The target is a probable two-component system response regulator from Rhodopirellula.

Target sequence: MGQLMEDSTVLVVEDDEAIRFGVELRLRAMGYLVHSANDGKDAIRKAETLLPSLICMDVRMPLLDGITALHWMKSHPQLKGTPVIIASARPTDERVAMSAGARYFLLKPYGAEVFEAAVTQVLRPSLHFNRYRACGL

Starting minibinder: MSEEEQRRADMKIVNKYVNSIPDEELREIIKEGTAEGLLELVDKYQAKAMKRGVTEESLRVLAHKIVEAYMKLKAEQ

All structures and binding effects described here come from computation, and none has been measured.

The first candidate carries R60V. Binder R60, in helix 4, rests against target L63 and lies near the like charge of the target's own R60. Relative to the parent, meaning the best design so far, R60V is predicted to bind about the same and is not kept. Valine touches target L63 and D65, and removing the apparent charge repulsion seems to gain little.

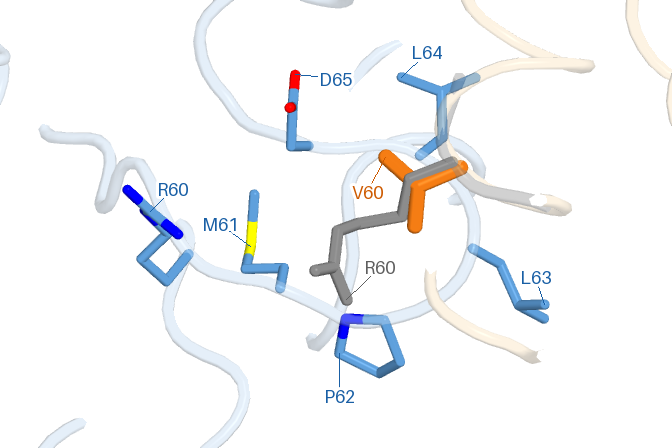
R60V beside target R60 through D65, with the old side chain gray, the new one orange and target residues blue. The close-ups each come from a single predicted structure, whose polar contacts are dashed; the text counts only contacts that most of the models share.

E32A replaces a helix 2 glutamate that has no lasting contact with the target. Introduced into this binder, it is predicted to be roughly neutral, and the parent stays. Alanine makes no steady contact either, which probably explains the result, although binder D43 gains a salt bridge to target R45.

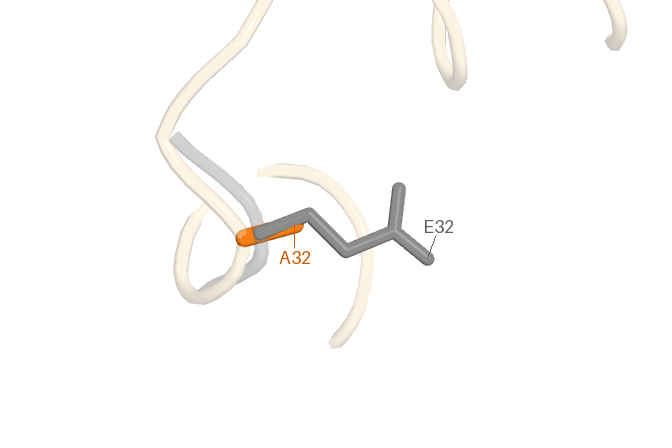
E32A, with no target residue near enough to be drawn.

E56F+A63M changes two helix 4 residues. Binder E56 lies against target P62 and hydrogen-bonds to the target L63 backbone, while binder A63 touches target L64. The pair pushes predicted binding sharply downward. No reliable bound structure emerges, so the loss cannot be assigned to either replacement.

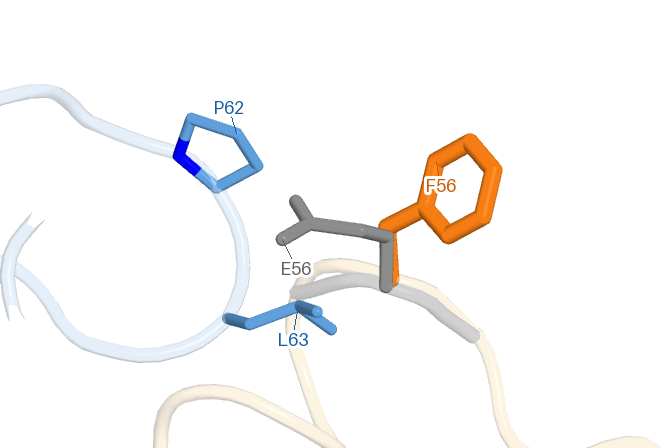
E56F laid onto the parent's pose, beside target P62 and L63.

E68M alters a helix 4 glutamate with no steady partner on the target. Set against the parent, this variant is a stronger predicted binder and becomes the new parent. Methionine lies against target H71, and its flexible, nonpolar chain probably extends the interface by covering part of that ring.

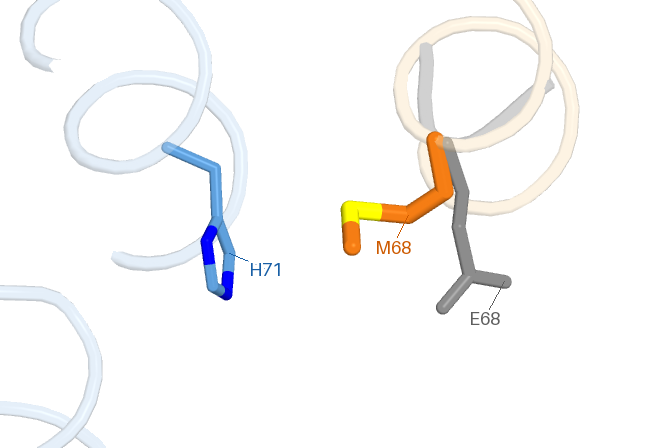
E68M beside target H71.

A63R replaces an alanine that, in this parent, only grazes target L63, L64 and T68. The prediction classes it as strongly affinity-reducing. The binder can no longer be placed with confidence, plausibly because a long, charged side chain does not fit beside the two target leucines.

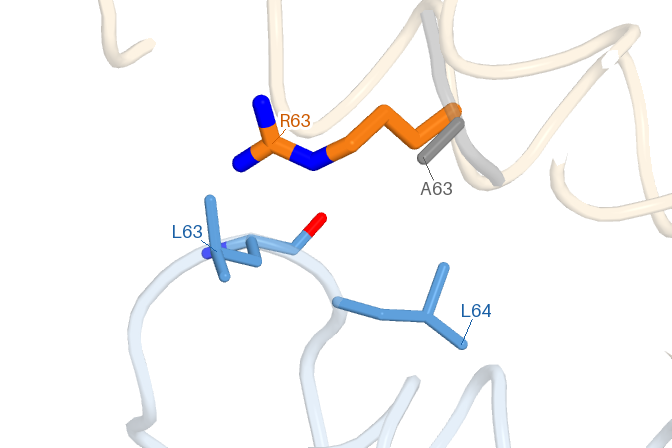
A63R beside target L63 and L64.

D43Q+E56V changes the helix 3 aspartate that forms a salt bridge with target K41, along with the glutamate that meets target P62 and L63. Relative to the parent, this candidate is predicted to bind worse. Glutamine hydrogen-bonds to target K41, valine only brushes target P62 and L63, and binder R60 now touches target D65. The lost charge pair, the lost backbone hydrogen bond or both could be responsible.

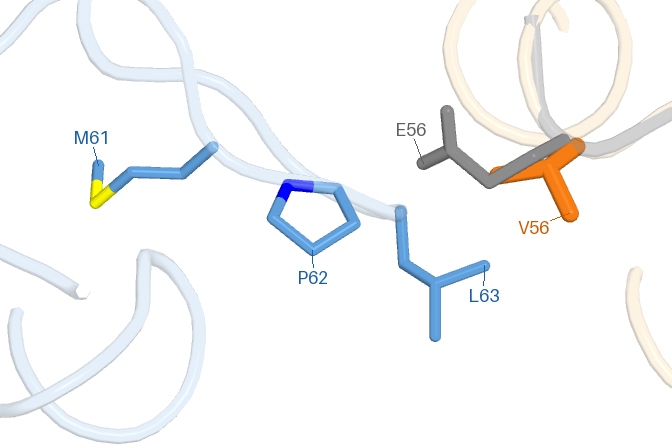
E56V beside target M61, P62 and L63.

A35L+A63E replaces two alanines. Binder A35, in helix 3, touches target W72 and hydrogen-bonds through its backbone to target E48, while binder A63 sits near target L63, L64 and T68. Introduced together, the replacements are a large predicted setback for binding. There is no dependable pose to inspect, though the result fits the idea of limited room at binder position 63.

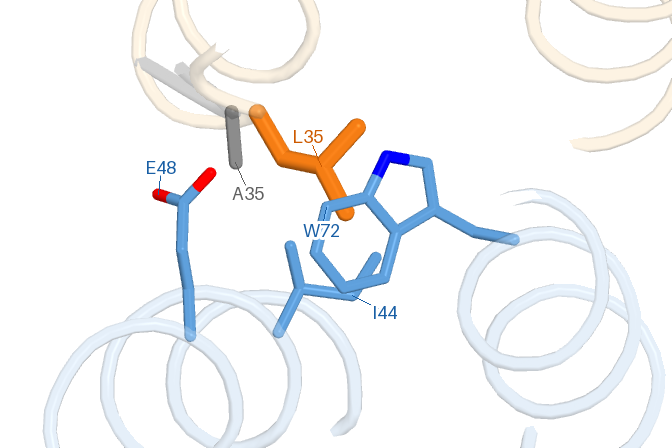
A35L laid onto the parent's pose, with target I44, E48 and W72.

E56W+V67T alters the glutamate bonded to the target L63 backbone and a helix 4 valine resting on target T68. This combination drives modelled binding far downward. Tryptophan touches target L63 without the hydrogen bond or the target P62 contact, while threonine still meets target T68. New contacts from binder E57 to target R60 and from binder R60 to target D65 apparently cannot compensate, and either replacement may contribute to the loss.

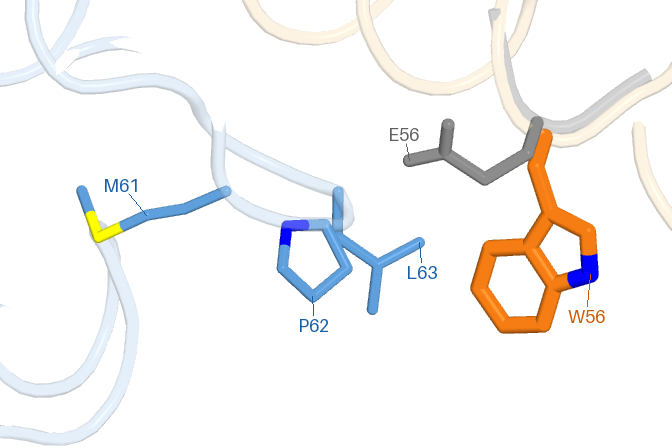
E56W beside target M61, P62 and L63.

E56Y changes only the glutamate that contacts target P62 and the L63 backbone. Set against the parent, the variant is expected to be a weaker binder. Tyrosine leans on target L63, and binder R60 gains a salt bridge to target D65. The likely cost is the backbone hydrogen bond, which a carboxylate is well suited to accept and the tyrosine does not reproduce.

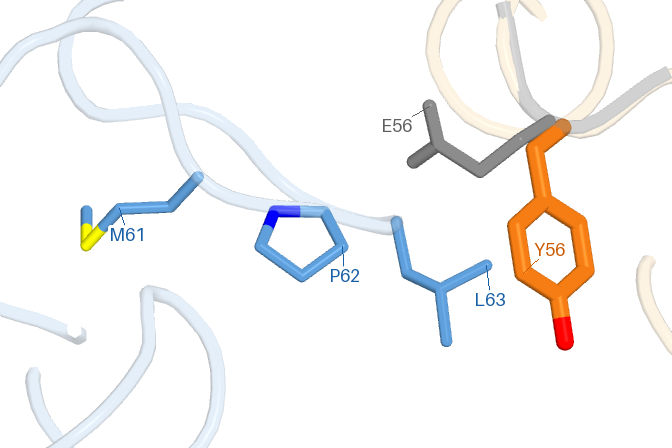
E56Y beside target M61, P62 and L63.

Q46M+M71H involves both contacting helices. Binder Q46, in helix 3, hydrogen-bonds to target K41 and the target L63 backbone, and binder M71, in helix 4, touches target H71 and S75. The candidate is computed to be strongly affinity-reducing, with no trustworthy pose. Methionine cannot reproduce glutamine's hydrogen bonds, which is a plausible cause, but the two effects are not separated.

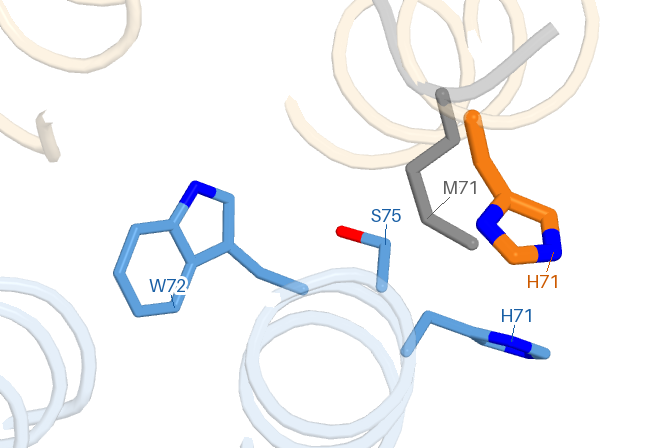
Binder M71H beside target H71, W72 and S75.

L39Y+M71Q changes that same methionine and the helix 3 leucine nestled among target K41, I44 and R45. Relative to the parent, it is expected to bind far worse. No convincing complex is obtained. Tyrosine may be too large for the leucine's place, although the glutamine could also matter.

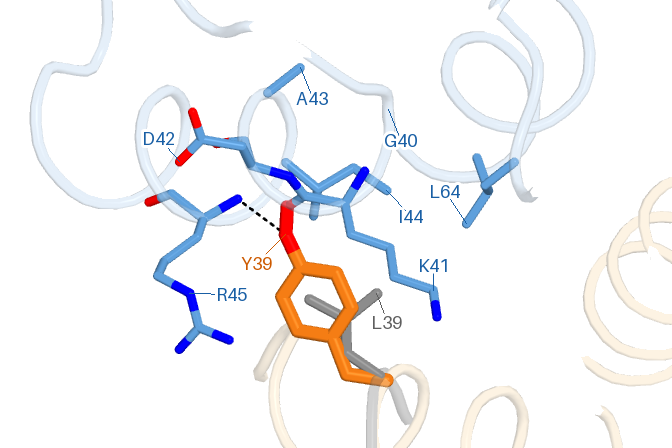
L39Y beside target G40 through R45 and L64.

R60W replaces the binder arginine, which in this parent touches target P62 and L63 near target R60. Introduced into this binder, it is a major setback for predicted binding. Tryptophan contacts target L63 and D65, while binder E56 loses both its target P62 contact and its backbone hydrogen bond. Since valine is tolerated here, the likely problem is a bulky ring disturbing its neighbor.

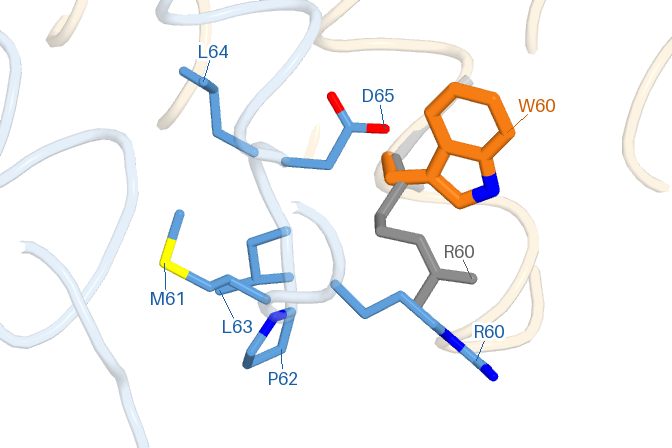
Binder R60W beside target R60 through D65.

A35F+L39D changes the alanine next to target E48 and W72 and the leucine against target K41, I44 and R45. Together they send computed binding steeply downward. Phenylalanine reaches target K41, I44, L64 and W72, aspartate forms salt bridges with target K41 and R45, and binder L38 and Y70 settle against target W72. These gains may be outweighed by the loss of leucine's nonpolar packing and of the hydrogen bond from binder Q46 to target K41.

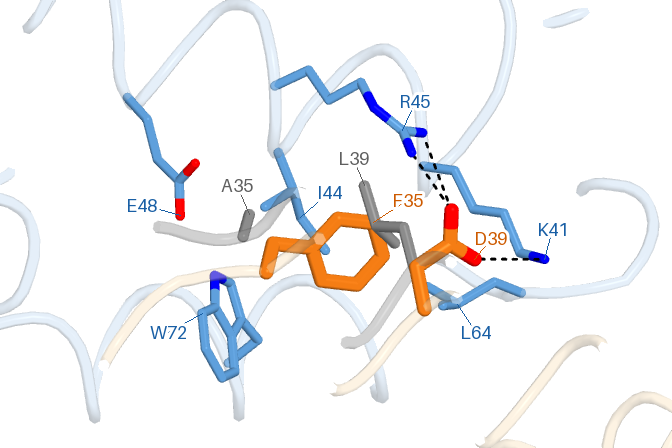
A35F+L39D among target K41, I44, R45, E48, L64 and W72.

L38F+L59K replaces a helix 3 leucine that just reaches target W72 and a helix 4 leucine resting on target L63. Set against the parent, this variant is a stronger predicted binder, and both replacements are carried forward with E68M. Phenylalanine fits against target I44 and W72, and lysine keeps the target L63 contact. Binder A35 gains packing with target I44 and E48, as does binder V67 with target H71, while contacts to target S75 are lost. Fuller coverage of the nonpolar patch is a plausible reason, though this pair alone cannot assign credit.

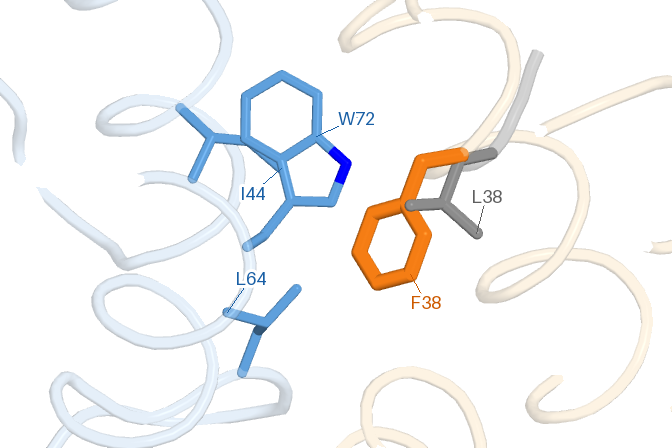
L38F beside target I44, L64 and W72.

M71V shortens the binder methionine, which now rests only on target H71. It is classed as roughly affinity-neutral in the prediction and is not kept. Valine skims target H71 and S75, and binder K74 regains a hydrogen bond to the target S75 backbone. The long side chain seems dispensable in this parent.

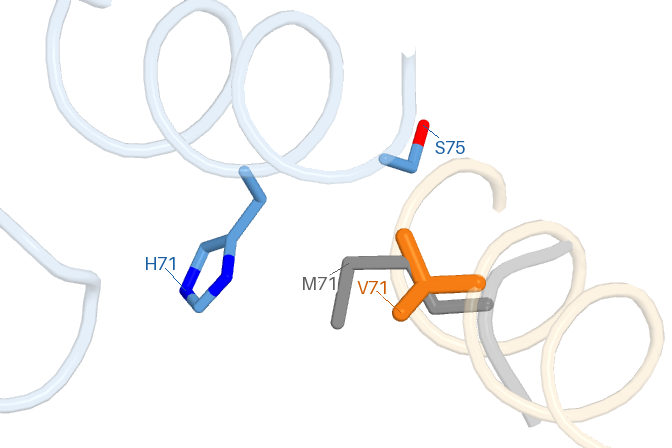
Binder M71V beside target H71 and S75.

E56W, now alone, replaces the glutamate that lies against target P62 and L63 and bonds to the latter's backbone. It pushes expected binding downward. Tryptophan keeps only the packing against target L63, and binder R60 trades target P62 for D65. As with tyrosine, added aromatic surface appears to be a poor substitute for the hydrogen bond.

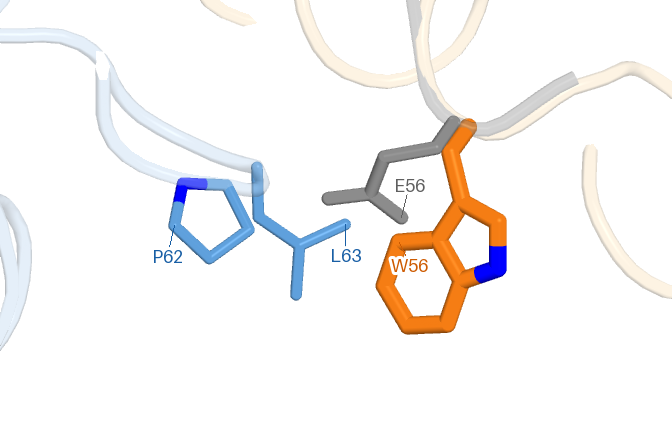
E56W beside target P62 and L63.

F38L puts leucine back in place of the ring that contacts target I44 and W72, leaving binder K59 as it is. Set against the parent, the variant is modelled as a much weaker binder. Leucine hardly reaches target W72, binder A35 loses its packing with target I44 and E48, and binder K59 leaves target L63. This points to phenylalanine as the source of the gain from L38F+L59K, probably because it spans a gap that leucine cannot.

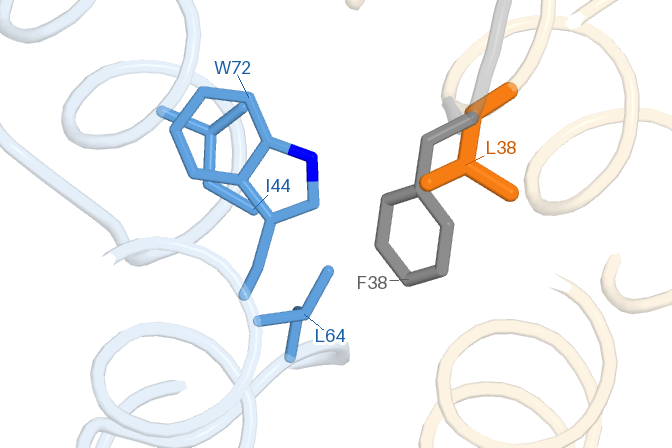
F38L beside target I44, L64 and W72.

R60F+H64Q changes the arginine lying on target P62 and L63 and a helix 4 histidine hydrogen-bonded to target T68. The pair is predicted to be strongly affinity-reducing. Phenylalanine keeps the arginine's packing partners, and glutamine bonds to target D65 instead. Binder E56 loses its backbone hydrogen bond, and binder K59 its contact with target L63. The pattern resembles R60W, although losing the bond to target T68 may also count.

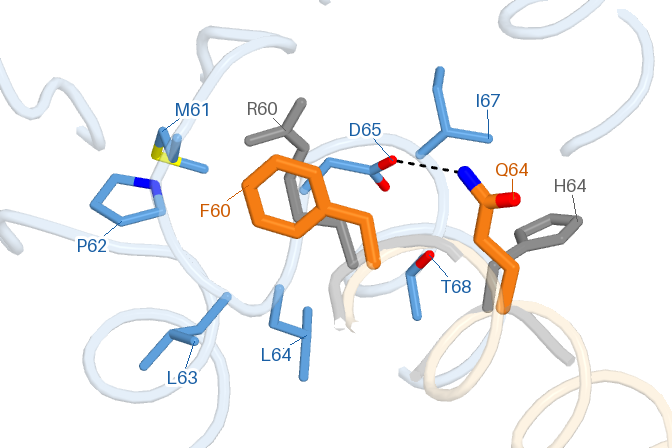
R60F+H64Q beside target M61 through D65, I67 and T68.

The best design overall carries L38F+L59K+E68M. It has a confidently modelled interface and is predicted to bind far better than the starting design.

Its sequence: MSEEEQRRADMKIVNKYVNSIPDEELREIIKEGTAEGFLELVDKYQAKAMKRGVTEESKRVLAHKIVMAYMKLKAEQ

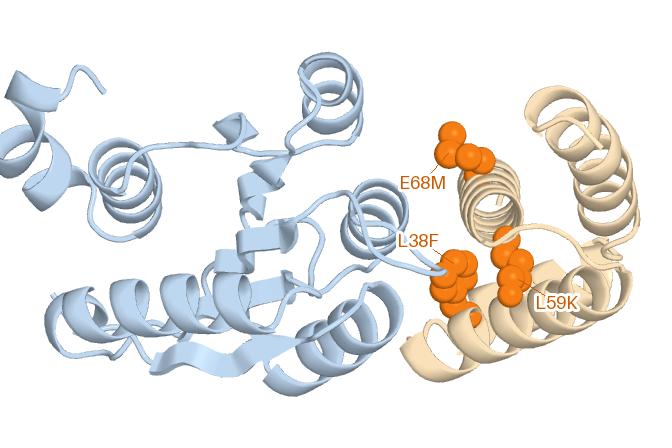
The whole final complex, with the target pale blue, the binder pale orange and side chains that differ from the start as orange spheres.

Against this target, the predictions favor nonpolar coverage of the helical surface around target I44, H71 and W72. The clearest preferences are phenylalanine at binder position 38, spanning target I44 and W72, and methionine at binder position 68, against target H71. Binder A35, L39 and V67 complete that packing, though they are varied only in pairs.

At the target loop around P62 and L63, the predictions favor glutamate at binder position 56, hydrogen-bonded to the backbone, and a small residue such as alanine at binder position 63. The best design also keeps polar links from binder D43 and Q46 to target K41, from binder Q46 to the target L63 backbone, and from binder H64 to target T68, whose individual worth is unresolved. There appears to be some freedom at binder positions 32, 60 and 71, which accept alanine, valine and valine respectively, and binder K59 has no demonstrated benefit of its own.

The predictions disfavor aromatic rings at binder positions 56 and 60, long or charged side chains at 63 and, less certainly, tyrosine or aspartate at 39. Extra contacts tend not to help when they cost the hydrogen bond to the target's loop backbone.